Researcher: A phenylalanine at the end of a helix, just before a loop rich in aspartates, marks this site on a putative HNH endonuclease. The binder is an antibody Fv.

Target sequence: MKKHTKIYMQHFDYCLDDVILCEYCNAVAVDIHHIEPRGMGGSKTKDFIANLVALCRSCHIKAEQNKEFNKKVKEIHLKNI

Starting design: VH: QVQLVQSGAEVKKPGSSVKVSCKASGGNVVRYIISWVRQAPGQGLEWMGWILLFDGKTNYAQKFQGRVIITADESSNTAYMELNSLKSEDTAVYYCAKLNAEKERIRGKNKFVFDFIWGQGTMVTVSS VL: DIVLTQTPLSLPVSLGDQASISCRSSQSLLHDNGKNKLHWYLQKPGQSPKLLIYKASNRLSGVPDRFSGSGSGTDFTLKISRVEAEDLGVYFCSQRGKGLVLTFGAGTKLELK

How do the two fit together?

Modeller: All structures and binding outcomes here are computational predictions, not measured results. That phenylalanine is the target's F12, and VH F112 in CDR-H3 lies against it. CDR-H1 and CDR-H2 gather around target V28, while VL lysines face target D13, D17 and D18.

Numbering runs sequentially along each chain. Binder residues carry VH or VL, and unprefixed residues are the target's. Each round is compared with the parent, the best design so far, and its mutations carry forward only if it ranks better.

Researcher: The first round is VH R31Y/L99E. VH R31 shares a backbone hydrogen bond with V28, and VH L99 grazes V19, L21 and N26. What happens?

Modeller: It ranks far worse. VH Y31 keeps the backbone bond and adds contact with A27, but VH F114 loses its packing against Y14 and D18. A charge at VH 99, near nonpolar L21, may be the trouble, though the two mutations are not separated.

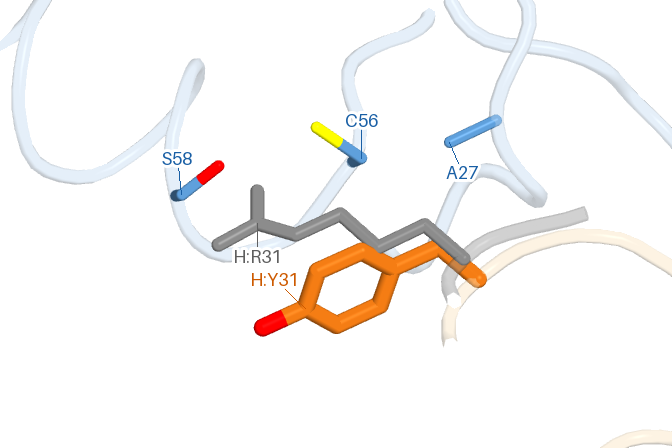
VH R31Y near A27, C56 and S58, with the old side chain gray, the new one orange and target residues blue. Each close-up shows one of several predicted models, with close polar atoms joined by dashes; the text goes by what most predictions agree on, which may be fewer bonds.

Researcher: What about VH R31E with VL H31D? The arginine has that backbone bond to V28, and the histidine rests on C15.

Modeller: Predicted binding is improved, and this becomes the parent. VH E31 retains the V28 bond, meets C56, and hydrogen-bonds to both the backbone and side chain of S58. VL D31 still touches C15, and VL K35 gains a salt bridge to D13. Carboxylates suit the exposed backbone amides at the start of a helix, which could explain a gain at S58, but either mutation may contribute.

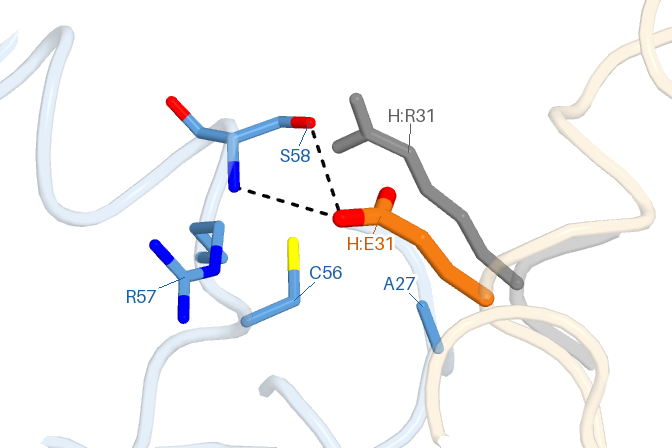
VH R31E beside A27, C56, R57 and S58.

Researcher: Next is VH F54N with VL K37N. The phenylalanine lies against V30 and R57, while the lysine touches C15 and pairs with D17.

Modeller: This variant is predicted to bind more weakly. Neither asparagine holds a steady contact with the target. Giving up both packing and a charge pair, with no new salt bridge in exchange, probably accounts for the decline.

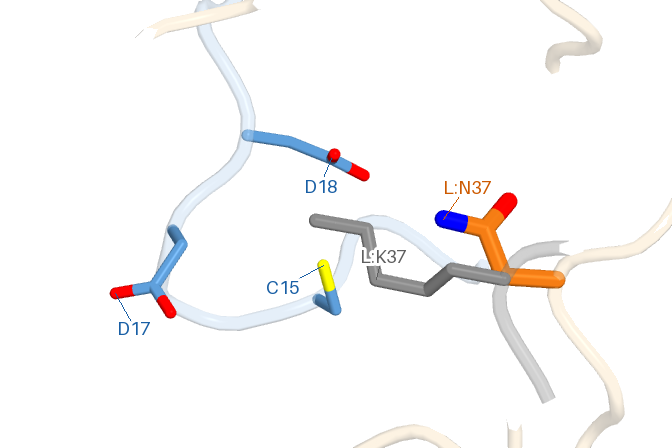
VL K37N with C15, D17 and D18.

Researcher: And VH Y32N/F112L with VL K35E? VH Y32 touches A27. VH F112 sits among F12, Y14, E23 and N80, with a backbone bond to F12. VL K35 contacts D13, C15 and the Y14 backbone.

Modeller: Predicted binding is greatly reduced. VH N32 still reaches A27, but VH L112 keeps only the packing against F12 and Y14, and VL E35 has no stable partner. Both a less well filled pocket and a negative charge facing the acidic loop are plausible causes.

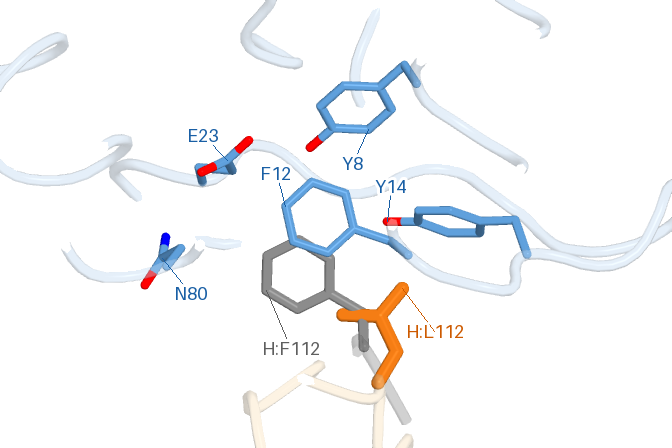
VH F112L among Y8, F12, Y14, E23 and N80.

Researcher: Suppose the same pocket mutation comes as VH K103Q/F112L. VH K103 hydrogen-bonds to N80 and the K79 backbone.

Modeller: That also ranks far worse. VH Q103 touches N80 without those bonds, and VH L112 again loses E23, N80 and the backbone bond to F12. The shared leucine is the natural suspect, although it never appears alone.

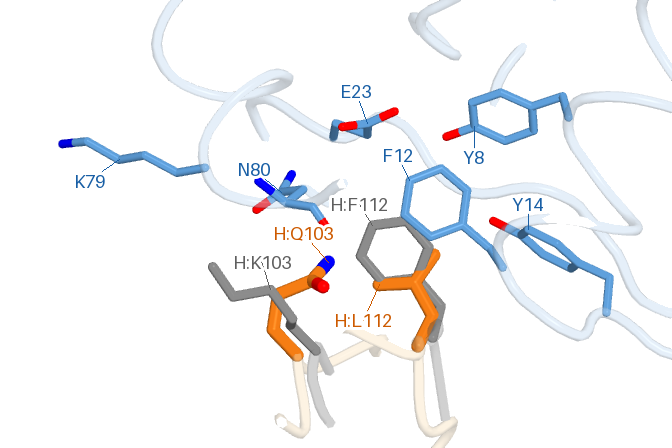
VH K103Q/F112L with F12, Y14, E23, K79 and N80.

Researcher: How does VH Y32G/F114T fare? The tyrosine rests on A27, and the phenylalanine covers Y14, D18, V19 and L21.

Modeller: It ranks worse than the parent. Both replacements only skim the target, and VH I33 loses V19. Threonine is probably too small and polar for this largely hydrophobic patch, and glycine may also loosen CDR-H1.

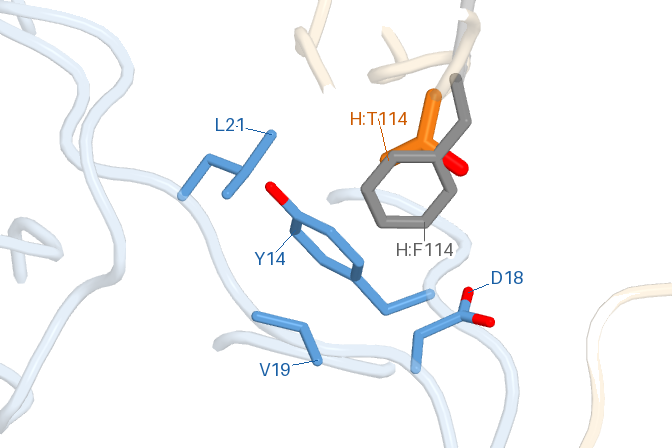
VH F114T facing Y14, D18, V19 and L21.

Researcher: Take VH Y32H/F54W/K103N. In the parent, the tyrosine meets A27, the phenylalanine V30 and R57, and the lysine K79 and N80.

Modeller: Predicted binding is reduced. VH H32 adds contact with N26 and a bond to the C25 backbone, but VH W54 finds no lasting contact, and VH N103 bonds only to the N80 backbone. Packing against V19 and V28 thins elsewhere, so the losses seem to outweigh the additions.

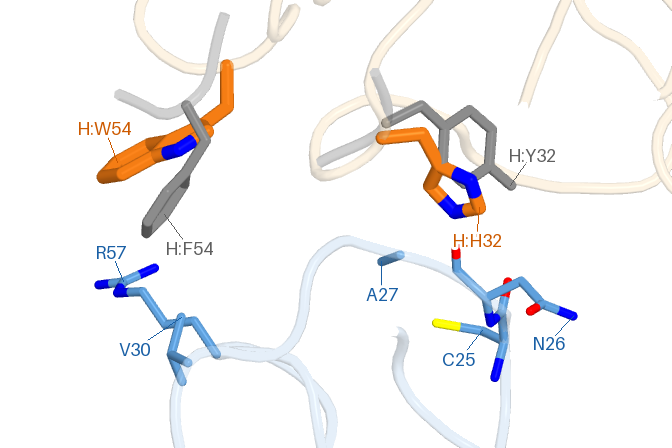
VH Y32H/F54W with C25, N26, A27, V30 and R57.

Researcher: What of VH I33T with VL D32N? The isoleucine spans V19 and V28, and the aspartate just brushes L16.

Modeller: The pair is predicted to bind more weakly. VL N32 settles against L16, but VH T33 hardly reaches V28, and both it and VH F114 lose V19. A polar hydroxyl may be a poor match for two valines.

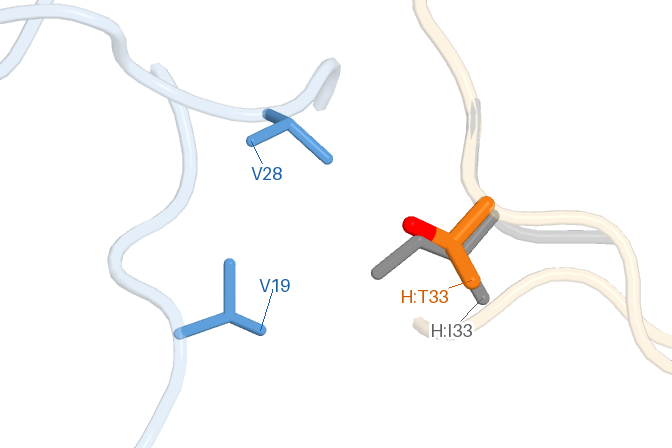
VH I33T near V19 and V28.

Researcher: Then comes VH N100T with VL K37F. The asparagine lies against N26, and the lysine has its C15 contact and D17 salt bridge.

Modeller: It ranks far worse. VH T100 hydrogen-bonds to N26 and VL F37 keeps C15, but the salt bridge is gone. An aromatic ring beside aspartates may shield them from water without balancing their charge, though the threonine could share the blame.

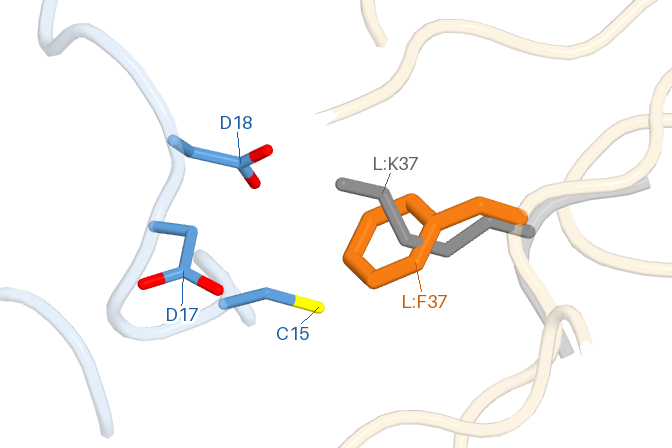
VL K37F beside C15, D17 and D18.

Researcher: And VH L52I/F112R? The leucine touches V28, and the phenylalanine occupies the pocket by F12 and Y14.

Modeller: Predicted binding is sharply reduced. VH I52 keeps V28. VH R112 stays in the pocket and adds hydrogen bonds to Y14, N26 and the L21 backbone, while CDR-H3 loses several contacts with N80. The new bonds likely fail to repay the cost of burying a charge.

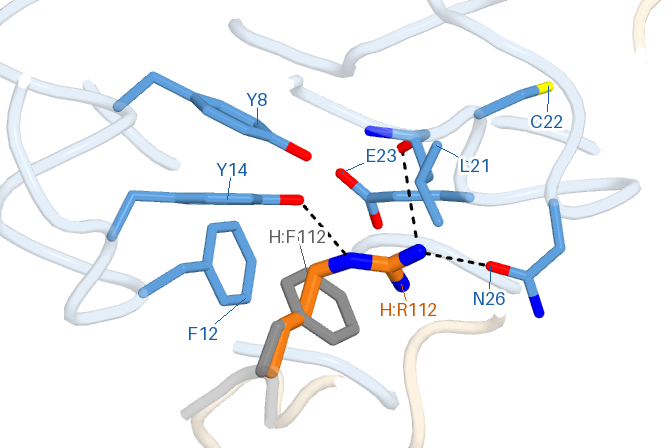
VH F112R among F12, Y14, L21, E23 and N26.

Researcher: Consider VH K103L/E104Q/F114L. The lysine bonds to K79 and N80, the glutamate has no regular target contact, and the phenylalanine covers Y14, D18, V19 and L21.

Modeller: This is predicted to bind more tightly and becomes the parent. VH L103 trades hydrogen bonds for packing against F12, while still touching N80. VH L114 keeps its patch except V19, VH Q104 stays off the target, and VH K111 gains a salt bridge to D13. More nonpolar cover for F12 may help, as may removing a negative charge near an acidic site, but no single mutation can take the credit.

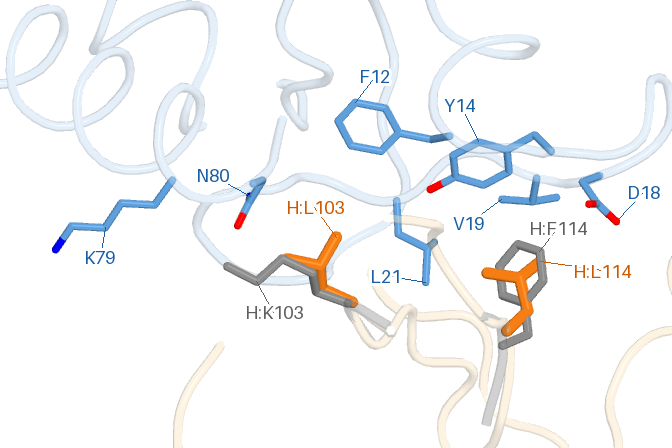
VH K103L/F114L with F12, Y14, D18, V19, L21, K79 and N80.

Researcher: On that parent, what does VH L52M/F112W do? The leucine meets V28, and the phenylalanine meets F12, Y14, E23 and N80.

Modeller: Predicted binding is essentially unchanged, so the parent stays. VH M52 holds V28, and VH W112 reproduces the phenylalanine's contacts, backbone bond included. This suggests that the pocket favors an aromatic ring and has room for a larger one.

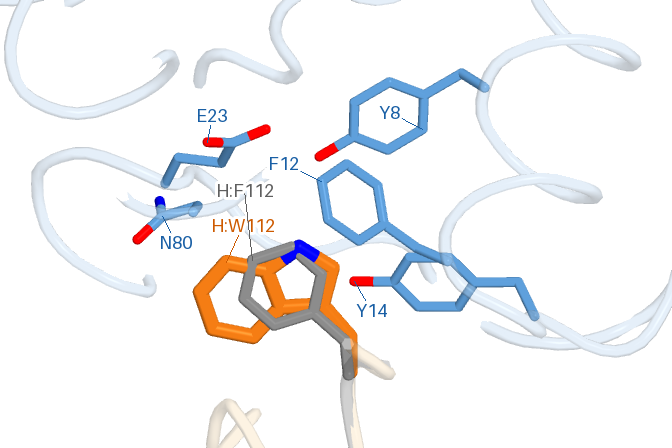
VH F112W among Y8, F12, Y14, E23 and N80.

Researcher: Next, VH I33L/F54S with VL K37N. The isoleucine spans V19 and V28, the phenylalanine leans on R57, and the lysine engages C15 and D17.

Modeller: It ranks about the same and is not carried forward. VH L33 only grazes V28, VH S54 lets go of the target, and VL N37 keeps just C15. A new salt bridge from VL R96 to D18 may compensate, but the contacts do not fully explain why so much loss is tolerated.

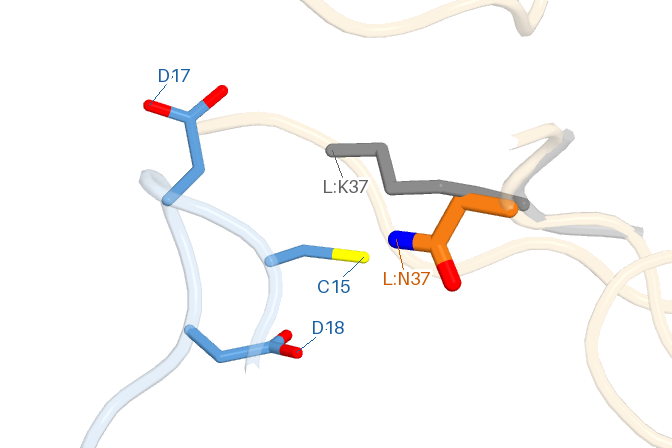
VL K37N near C15, D17 and D18.

Researcher: What about VH F54L/A101V/F112D? VH F54 touches R57, VH A101 sits against L21 with a backbone bond to N26, and VH F112 fills its pocket.

Modeller: That variant ranks far worse. It has no reliably predicted placement on the target, so its contacts cannot be read. Aspartate would plausibly be unwelcome between aromatic rings and acidic E23, and valine might crowd L21.

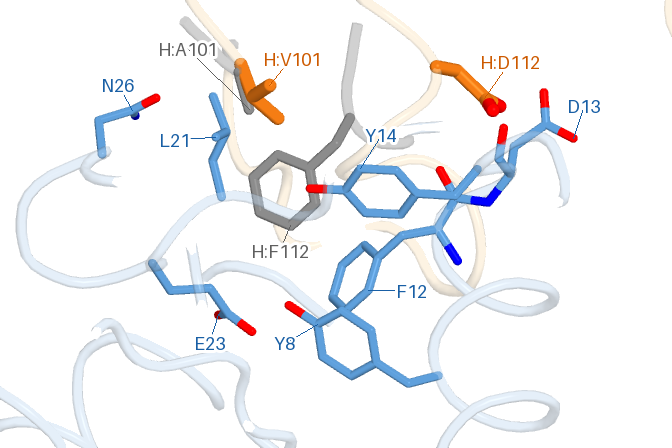
VH A101V/F112D laid onto the parent's pose, with F12, Y14, L21, E23 and N26.

Researcher: And VH K98G with VL K35D/L100T? VH K98 bonds to the N26 backbone, VL K35 pairs with D13 and contacts Y14 and C15, and VL L100 touches V19.

Modeller: Predicted binding is reduced. VH G98 and VL T100 make no consistent contact, and VL D35, still on C15, puts its negative charge close to D13. Repulsion probably adds to the cost of the lost contacts.

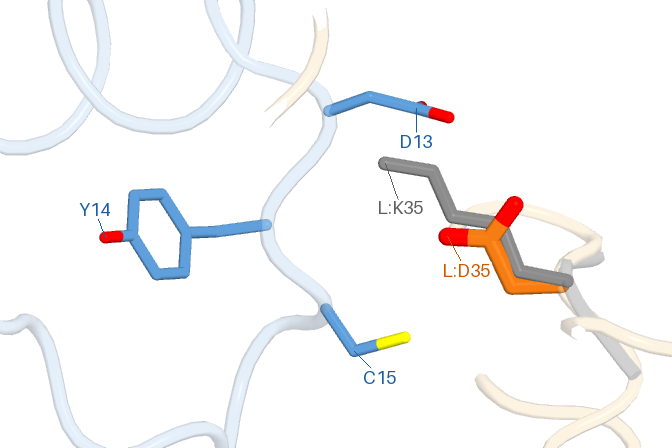
VL K35D beside D13, Y14 and C15.

Researcher: How about VH K98Q with VL K37H? The first lysine bonds to the N26 backbone, and the second meets C15 and D17.

Modeller: It is predicted to bind more weakly. VH Q98 scarcely reaches N26, and VL H37 keeps C15 without the salt bridge. Histidine is mostly neutral, so the pair likely removes two positive charges that suit this acidic surface.

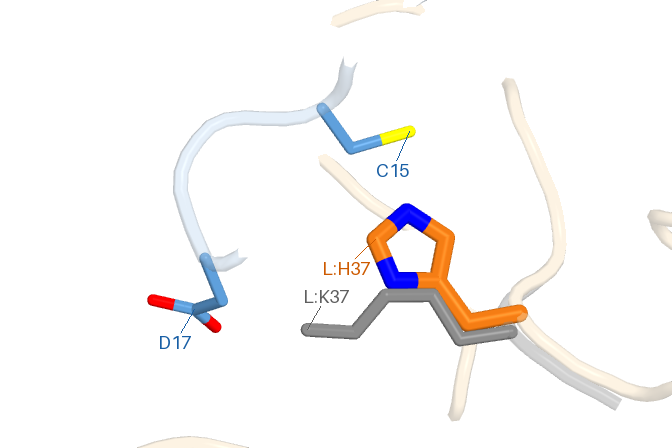
VL K37H with C15 and D17.

Researcher: What happens with VH I33L/N100Y and VL D31Y? VH I33 lies across V19 and V28. VH N100 only brushes L21 and N26, as VL D31 does C15 and L16.

Modeller: Predicted binding is greatly reduced. All three replacements make only glancing contact, and VH K98 and VH A101 lose their bonds to N26. VL K37 and VL K55 gain salt bridges to D18, evidently not enough. A bulky VH Y100 may distort the neighboring stretch of CDR-H3.

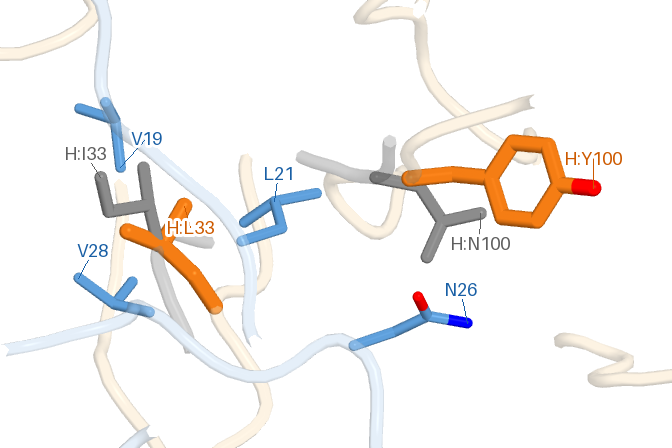
VH I33L/N100Y near V19, L21, N26 and V28.

Researcher: Which design is best overall?

Modeller: The one carrying VH R31E/K103L/E104Q/F114L and VL H31D. It ranks far better than the start, and its interface is predicted with confidence.

Final design: VH: QVQLVQSGAEVKKPGSSVKVSCKASGGNVVEYIISWVRQAPGQGLEWMGWILLFDGKTNYAQKFQGRVIITADESSNTAYMELNSLKSEDTAVYYCAKLNAELQRIRGKNKFVLDFIWGQGTMVTVSS VL: DIVLTQTPLSLPVSLGDQASISCRSSQSLLDDNGKNKLHWYLQKPGQSPKLLIYKASNRLSGVPDRFSGSGSGTDFTLKISRVEAEDLGVYFCSQRGKGLVLTFGAGTKLELK

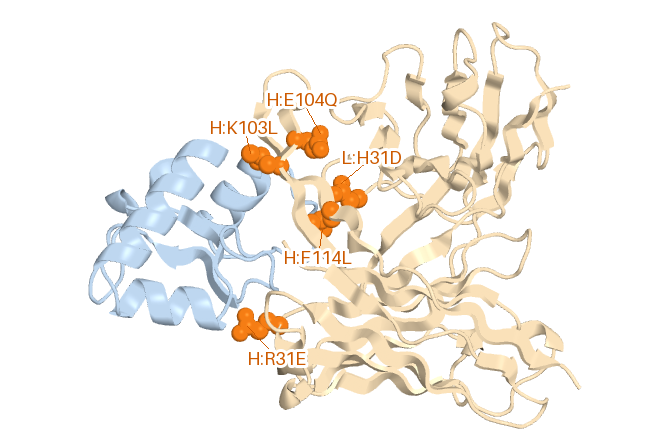
The final complex, with the target pale blue, the binder pale orange and side chains that differ from the start as orange spheres.

Researcher: So what does this target want from a binder?

Modeller: The predictions favor a hydrophobic center on CDR-H3: phenylalanine or tryptophan at VH 112 against F12 and Y14, leucine at VH 103, and leucine or phenylalanine at VH 114. Around it, they favor glutamate at VH 31 for S58, a nonpolar residue at VH 33, and intact bonds to N26 from VH K98 and VH A101. The acidic loop is best met by positive charge, supplied by VL K35, VL K37, VL K55 and VH K111, although VL K37 and VH F54 are dispensable in one combination.

Because the mutations come in groups, these preferences are inferences. On that basis, the predictions argue against leucine or a charge at VH 112, a small polar residue at VH 114, acids at VL 35 or VH 99, and bulky rings at VH 100 or VL 37.